A binder for this site on a thioredoxin family protein from Brevundimonas naejangsanensis has to cover exposed nonpolar side chains while satisfying the polar backbone of the loops that carry many of them. It must also accommodate a rim of arginines and acidic residues.

Target sequence: ALVLPAVVYPNGHSEFVLGNPQVPAAVVAEPAALERAIKQAAARSRPAMIYFTADWCVICRQMDREVFADGQVVAALQNADLIKVDVTDNTPETRQLMETYRVVGPPTLIFLSPASQEPASTRLVGKTTVSKVLASLDSAQAAR

Starting minibinder, 63 residues: MSDEEDEEYLEELEEYGEQMFEMYLEFIDDGDDDDDEEVFKAFERFYKWYRQREEDLLEELRN

Predicted structure:
């Protein structure tokens, strides 16, 4: 497992079950991979939750334990595509991702409707709560 | 137009950096947490990450 956990998937993204095996996530770190994950969600007519995260981010660690492991959030995410954007390393690719989506840093949650549109006032920046995540997911699900 | 958006983005990044820096200091100031070494290592990684981000964005604004 020393080298094998770093197995490269053909499309430049990894699927890891990070901390919660019941909510599979695409893990991406470059623009083409994010676009593919977003298009896959749209092809399935599903909303998406894009989670910018990093290994050094202590708030992200807290949210993984307190928000994303919550049973209501896990249940809501069964009907959405979870896309993790790993910005642990400051590369040209992760910089472009953050600038394109106007993200200053982790944690940041961006919610897309099934038509891949970000509804107004749904983005969550910084530490957040179960209730805010559920509200933004509901808005994304209902939006066109 | 894009220059004004870039300047606003830089201000947002600096605000984020200040907020994150304060949060790391609060974790370190807890004083009785055996995780102080891990929190400090996370802070060092954040600080390097943030400084590189800020330097890169400032370079883009100059060009």
């Amino acid at each position: 497992a020393l080298v094998l956990p770093a197995v490269v998937y053909p499309n430049g993204h990894s699927e890891f079950v990070l901390g919660n095996p019941q909510v599979p996530a695409a893990v991406v770190a470059e623009p083409a991979a994010l676009e593919r994950a977003i298009k896959q969600a749209a092809a399935r007519s599903r909303p998406a939750m894009i989670y910018f995260t990093a290994d050094w981010c202590v708030i992200c660690r807290q949210m993984d334990r307190e928000v994303f492991a919550d049973g209501q959030v896990v249940a809501a995410l069964q009907n959405a595509d979870l896309i993790k954007v790993d910005v642990t390393d400051n590369t040209p690719e992760t910089r472009q991702l953050m600038e394109t989506y106007r993200v200053v840093g982790p944690p940041t949650l961006i919610f897309l409707s099934p038509a891949s549109q970000e509804p107004a006032s749904t983005r969550l920046v910084g530490k957040t709560t179960v209730s805010k995540v559920l509200a933004s997911l509901d808005s994304a699900q209902a939006a066109r | 137009m894009s220059d004004e958006e870039d300047e606003e983005y830089l201000e947002e990044l600096e605000e984020y950096g200040e907020q994150m820096f304060e949060m790391y200091l609060e974790f370190i100031d807890d004083g009785d947490d055996d995780d102080d070494e891990e929190v400090f290592k996370a802070f060092e990684r954040f600080y390097k990450w943030y400084r590189q981000r800020e330097e890169d964005l400032l370079e883009e604004l100059r060009n």

Nothing here is measured in a laboratory: the structures are computed, and every effect is judged from those predictions. Substitutions are always in the binder, and their contact partners are in the target.

The starting design, which is the initial running best, meets the site with two helices. The first lies along the target's Arg102 to Pro106 loop and reaches its Val58 and Ile59. The second covers target Trp56 and extends toward target Arg95.

The first design has glutamine in place of Tyr9, arginine in place of Glu12 and aspartate in place of Phe46, and is predicted to be strongly deleterious. Originally, Tyr9 hydrogen bonds to the backbone of target Met98 and Val103, Glu12 pairs with target Arg102, and Phe46 rests against target Trp56. The variant cannot be placed reliably, so the loss of aromatic packing is only a plausible cause.

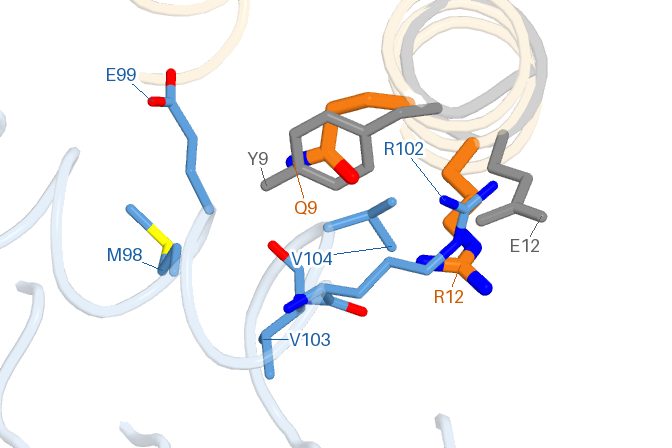
Gln9 and Arg12 are overlaid on the earlier pose near target Met98, Arg102 and Val103, with old side chains gray, new ones orange and target residues blue. Only one of the repeated predictions is pictured each time, with dashes for its possible hydrogen bonds; the text goes by what most predictions agree on, which may be fewer bonds.

Phenylalanine in place of Tyr9, asparagine in place of Gln52 and threonine in place of Arg53 are together predicted to be strongly deleterious. Phe9 still lies on the target loop but has no hydroxyl for the backbone hydrogen bonds. Asn52 only grazes target Asn90, and Thr53 gives up the arginine's contacts with target Met98 and Val104. Binder Trp49 also loses target Val87 and Asn90, suggesting that both helices loosen.

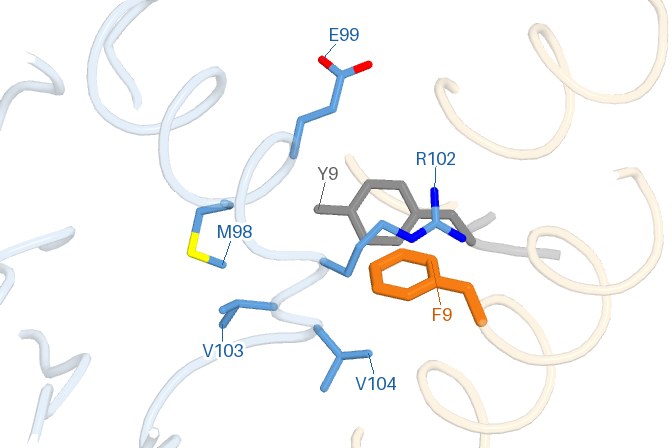
Phenylalanine replaces Tyr9 beside target Met98, Glu99 and Arg102 to Val104.

With leucine in place of Glu5, asparagine in place of Tyr16 and methionine in place of Gln52, the predicted effect is deleterious. Tyr16 spans target Val104 to Pro106 and hydrogen bonds to the proline's backbone, whereas the shorter Asn16 reaches only Val104. Met52 stays on target Asn90 and Leu5 engages target Arg102, apparently without compensating.

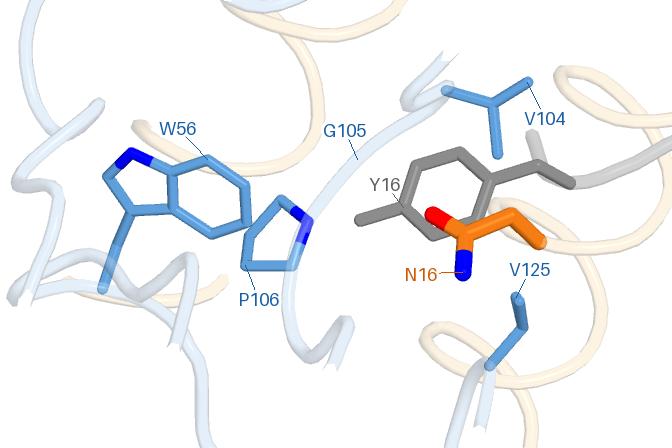
Asparagine replaces Tyr16 near target Val104, Gly105 and Pro106.

Combining methionine in place of Tyr24, serine in place of Ala42 and lysine in place of Arg45 is predicted to be deleterious. Met24 preserves packing on target Val58 but cannot reproduce the tyrosine's hydrogen bond to the backbone of target Trp56. Ser42 and Lys45 both remain against that tryptophan, and Ser42 adds a bond to target Arg61. The missing hydroxyl is one possible cause.

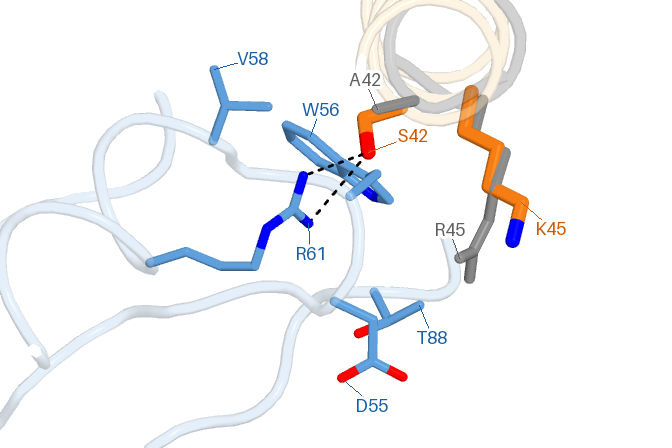
Ser42 and Lys45 are shown with target Asp55, Trp56 and Arg61.

Isoleucine in place of Tyr16, tyrosine in place of Ala42 and tryptophan in place of Asp56 are predicted to be strongly deleterious as a set. Ile16 touches target Val104, Gly105 and Val125 but loses Pro106, including the hydrogen bond. The new tryptophan meets target Arg95 without the aspartate's salt bridge. Other contacts appear, such as Tyr42 on target Asp55, but seem a poor exchange for these polar interactions.

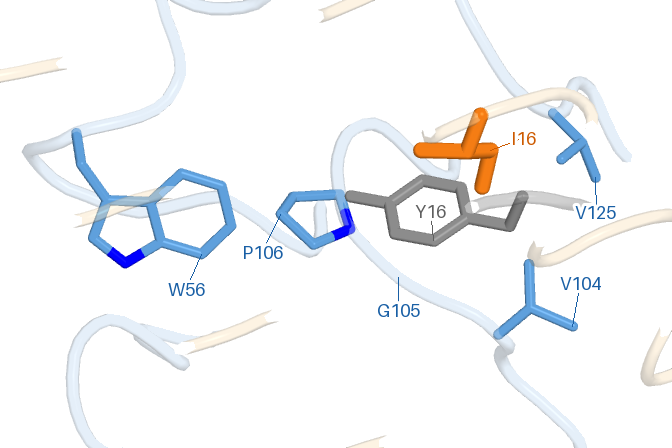
Isoleucine replaces Tyr16 among target Val104, Gly105, Pro106 and Val125.

The next design carries aspartate in place of Glu5, isoleucine in place of Leu13 and lysine in place of Arg45, a combination predicted to be deleterious. Ile13 and Lys45 keep their predecessors' partners, target Val104 and Trp56, while Asp5 gains a backbone hydrogen bond to target Arg102. These contacts do not account for the decline.

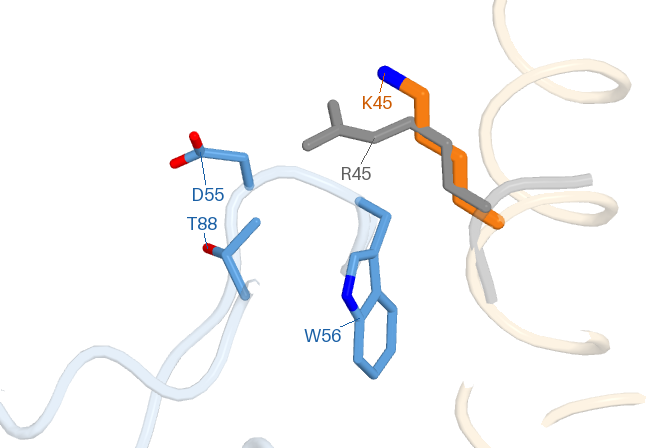
Lysine replaces Arg45 next to target Asp55, Trp56 and Thr88.

For aspartate in place of both Glu12 and Tyr16, with lysine in place of Arg45, the prediction is strongly deleterious. The original residues engage target Arg102, the Val104 to Pro106 stretch and Trp56, respectively. No dependable arrangement emerges for the variant. A carboxylate is probably ill suited to the largely nonpolar surface under Tyr16, where it would have to shed water.

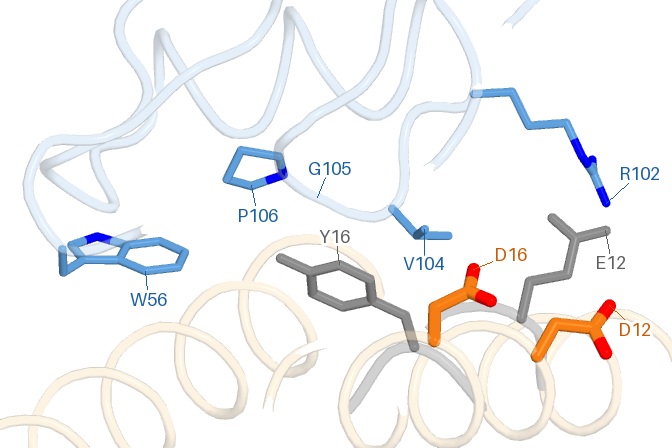
Asp12 and Asp16 are superimposed on the earlier pose near target Arg102 and Val104 to Pro106.

Lysine in place of Ala42, tryptophan in place of Phe46 and glutamate in place of Asp56 are jointly predicted to be strongly deleterious. The binder sits differently, with Lys42 pairing with target Asp89 and Trp46 reaching beyond target Trp56 to Asn90, Gly105 and Pro106. Glu56 loses the salt bridge to target Arg95. Extra bulk around the target tryptophan may displace the helix, so new contacts need not mean a better fit.

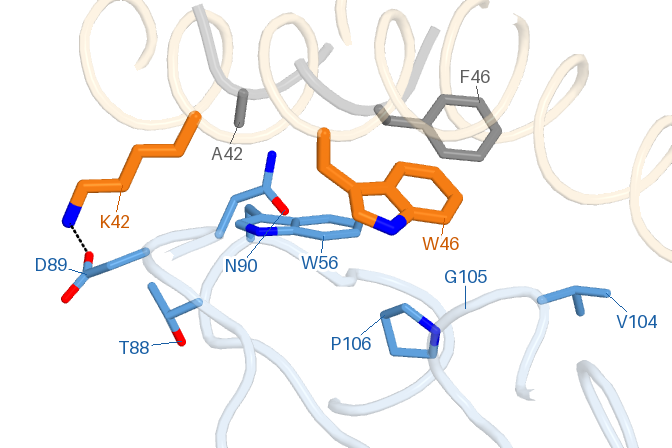
Trp46 and Lys42 appear near target Trp56, Asp89 and Pro106, with the old binder overlaid on the new pose.

Pairing arginine in place of Glu12 with histidine in place of Tyr16 is predicted to be strongly deleterious. Arg12 exchanges the salt bridge to target Arg102 for packing on target Val104. His16 keeps the hydrogen bond to target Pro106 but no longer packs against it, and binder Arg53 loses its bond to target Val104. A hydrogen bond alone may therefore be insufficient at position 16.

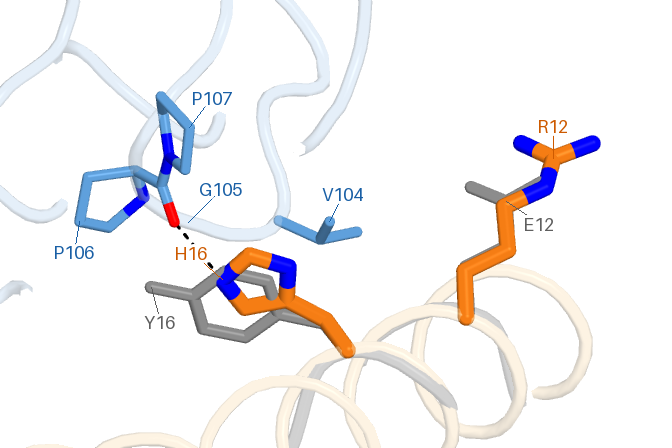
His16 and Arg12 appear by target Val104 to Pro107, with the old binder superimposed on the new pose.

Arginine in place of Glu12 with phenylalanine in place of Tyr50 is predicted to be neutral. Arg12 lies on target Val104 and hydrogen bonds to the backbone of target Arg102, perhaps offsetting the lost salt bridge and the nearby positive charge of target Arg123. Neither residue at position 50 has a lasting target contact. This points to His16 as the likelier liability in the preceding design. The starting design remains the running best.

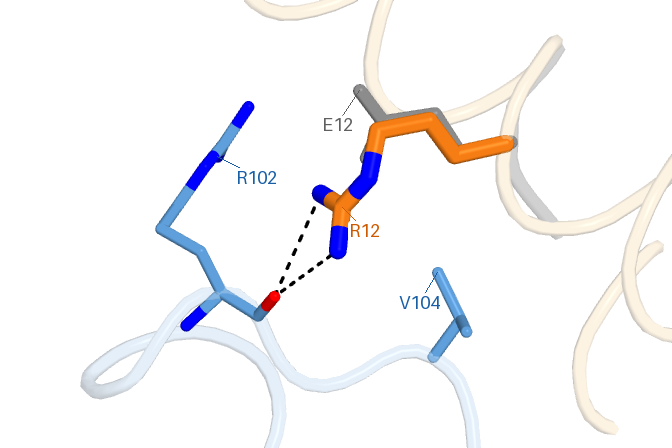
Arginine replaces Glu12 beside target Arg102 and Val104.

Introducing valine in place of Glu8 and tryptophan in place of Tyr9 is predicted to be deleterious. Val8 forfeits a salt bridge to target Arg102. Trp9 covers target Arg102 to Val104, but the tyrosine's backbone hydrogen bonds and its contact with target Glu99 disappear. A larger ring seems not to make up for a well-placed hydroxyl.

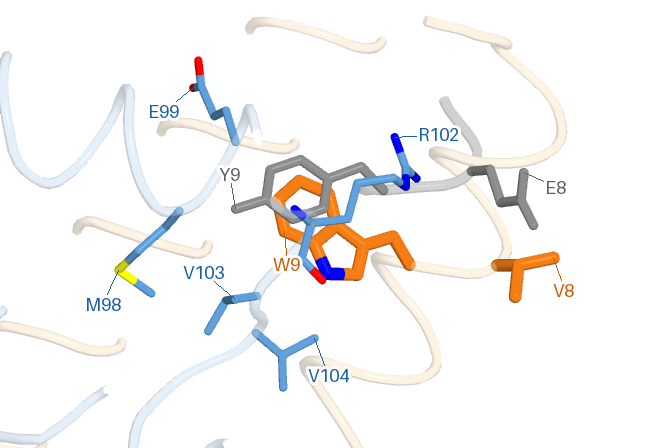
Trp9 and Val8 are shown with target Met98, Glu99 and Arg102 to Val104.

With phenylalanine in place of both Met20 and Arg53, and alanine in place of Glu38, the change is predicted to be strongly deleterious. Phe20 stays on target Ile59, but Ala38 cannot pair with target Arg61. Phe53 contacts target Arg95 and Met98 without bonding to Val104, and binder Tyr24 separates from target Trp56 and Val58. The cost may be spread over these losses.

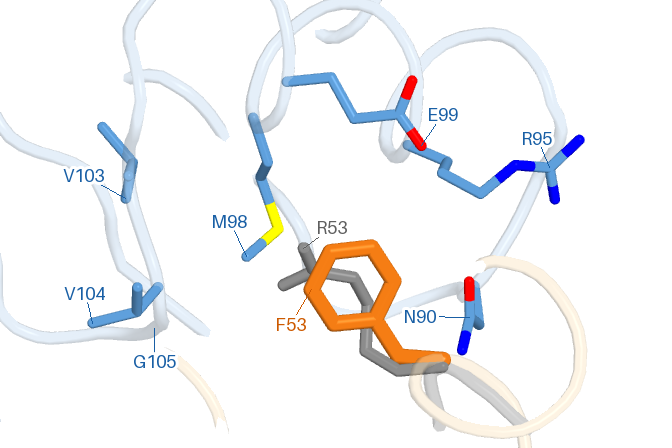
Phenylalanine replaces Arg53 near target Arg95, Met98 and Val104.

Leucine in place of Arg45 alongside asparagine in place of Phe46 is predicted to be strongly deleterious. Both original side chains lie against target Trp56, and the variant's position is too uncertain to assign contacts. The same happens in the design containing Asp46, which suggests that a small polar residue covers this tryptophan poorly.

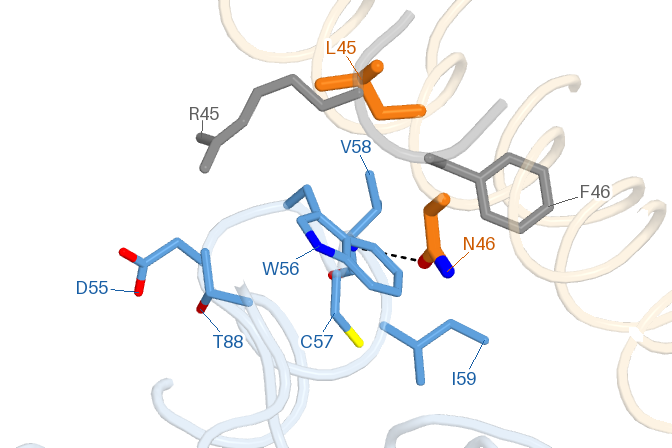
Asn46 and Leu45 are shown with target Asp55 to Ile59 and Thr88.

Arginine in place of Glu12, lysine in place of Tyr47 and histidine in place of Asp56 are together predicted to be beneficial. Arg12 again packs on target Val104 and bonds to the backbone of target Arg102, despite lying near its like charge. His56 stays against target Arg95 without a salt bridge, and position 47 has no persistent target contact before or after. The contacts do not reveal which substitution helps. All three are carried forward in the new running best.

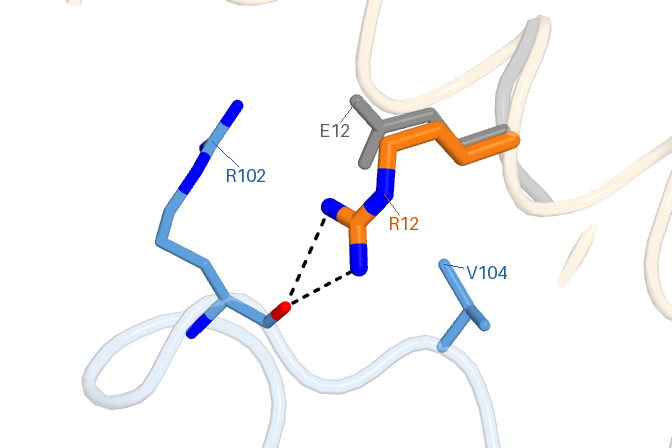
Arginine in place of Glu12 is drawn with target Arg102 and Val104.

On this background, phenylalanine in place of both Tyr9 and Tyr16 is predicted to be deleterious. Both rings stay on the target loop, but the hydrogen bonds to the backbone of target Met98, Val103 and Pro106 vanish. Binder Glu5 and Arg12 also lose their bonds to target Arg102. Because only the hydroxyls are removed, this is the clearest evidence that at least one of them matters.

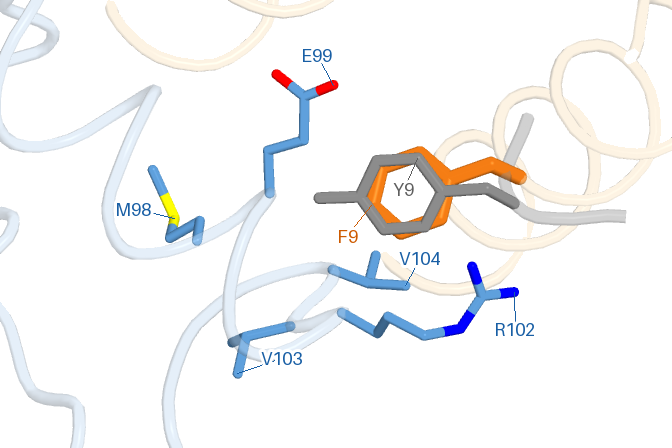
Phenylalanine in place of Tyr9 is drawn with target Met98, Arg102 and Val103.

Leucine in place of Tyr9, with aspartate in place of both Ala42 and Gln52, is predicted to be deleterious. Of the tyrosine's partners, Leu9 retains only target Val104. Asp42 and Asp52 remain on target Trp56 and Asn90, respectively, and Asp42 adds a salt bridge to target Arg61. The reduced hold at position 9 plausibly outweighs that addition.

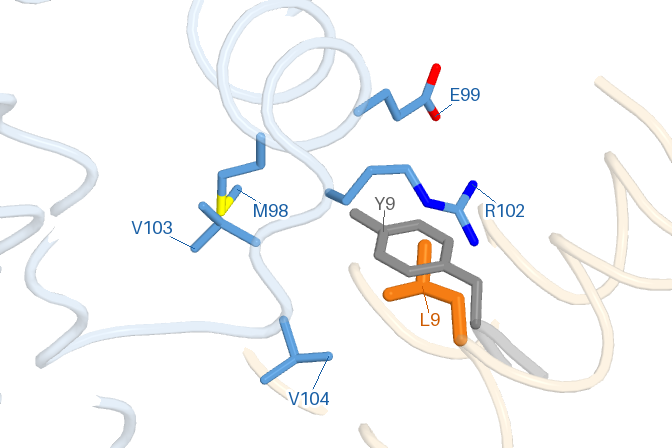
Leucine replaces Tyr9 near target Met98, Glu99 and Arg102 to Val104.

For alanine in place of Glu5, arginine in place of Gln52 and methionine in place of Arg53, the predicted effect is neutral. Ala5 keeps the bond to target Arg102, which uses the binder's backbone. Arg52 stays on target Asn90, close to the like charge of target Arg95. Met53 loses target Asn90 and the Val104 hydrogen bond but packs on target Arg95 and Met98, while binder His56 gains a bond to target Glu99. Gains and losses may cancel, and the running best is unchanged.

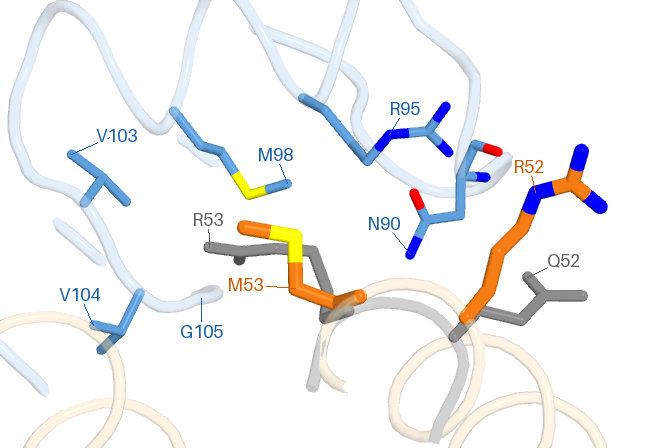
Met53 and Arg52 are shown with target Asn90, Arg95, Met98 and Val104.

Tryptophan in place of Leu13 with lysine in place of Arg45 is predicted to be deleterious. The two positions still contact target Val104 and Trp56, respectively. However, binder Tyr9 loses target Met98 and Glu99, and binder Trp49 loses a backbone hydrogen bond to target Asn90. The bulky Trp13, one helical turn from Tyr9, may push that tyrosine out of position.

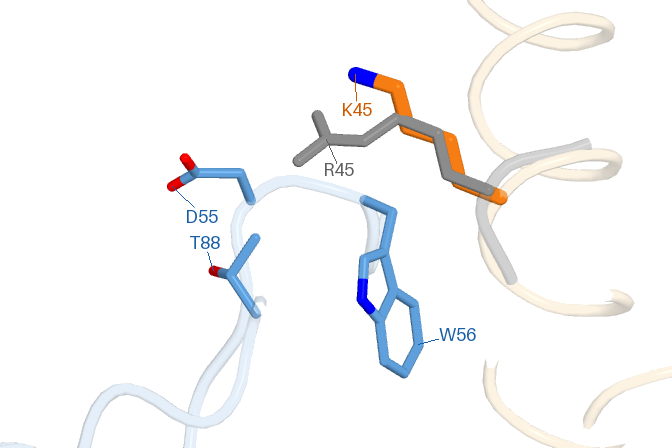
Lysine in place of Arg45 is drawn with target Asp55, Trp56 and Thr88.

Introducing tyrosine in place of Gln19 and lysine in place of Glu60 is predicted to be beneficial. Gln19 has no stable partner, whereas Tyr19 packs on target Ile59 and Gly126 and hydrogen bonds to the backbone of target Lys127. Lys60 turns a close approach of like charges into a salt bridge with target Glu99. Binder Gln52 and His56 gain bonds to target Asn90 and Glu99, respectively, although Trp49 loses its backbone bond to Asn90. Either substitution could contribute, and both are kept.

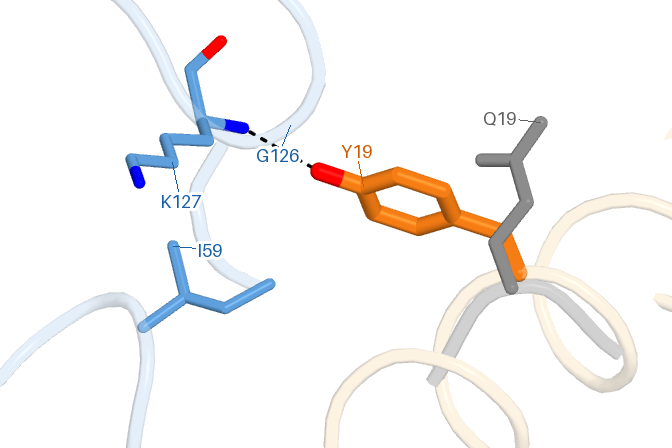
Tyrosine replaces Gln19 beside target Ile59, Gly126 and Lys127.

This last design is the best overall, with a confidently modelled interface and a predicted improvement over the start. It differs from the start by Arg12, Tyr19, Lys47, His56 and Lys60.

Its sequence: MSDEEDEEYLERLEEYGEYMFEMYLEFIDDGDDDDDEEVFKAFERFKKWYRQREEHLLEKLRN

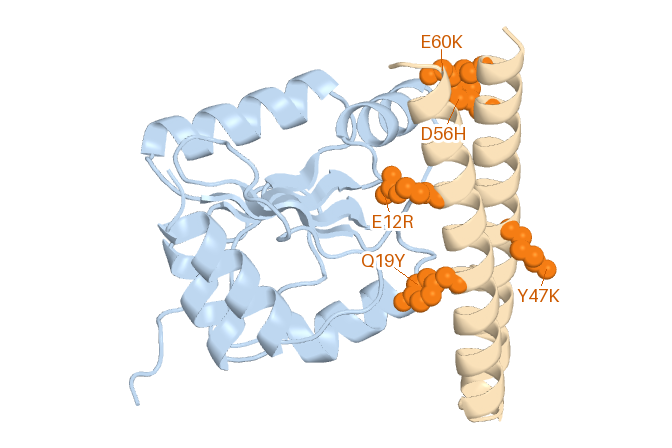
The whole complex shows the target in pale blue and the binder in pale orange, with side chains that differ from the start as orange spheres.

Against this target, the predictions favor aromatic side chains that both cover a loop and hydrogen bond to its backbone. Binder Tyr9 and Tyr16 are the best supported, since every design replacing either fares worse. Tyr19, Tyr24 and the unvaried Trp49 follow the same chemical pattern. Between them, binder Leu13 covers target Val104, and binder Met20, Met23 and Phe27 cover target Ile59. Around target Trp56, the favored set is a small Ala42, Arg45 and an aromatic Phe46. Every design with Lys45 declines, although that substitution is never tested alone.

The rim appears more tolerant. The favored design pairs binder Glu38 with target Arg61 and places binder His56 and Lys60 by target Glu99, while doing without the original salt bridges at positions 12 and 56. Because substitutions come in groups, individual assignments remain inferences. The predictions argue against removing the tyrosine hydroxyls, shrinking residue 9 or 16, putting a small polar residue at 46, or adding bulk at 13, 42 or 46.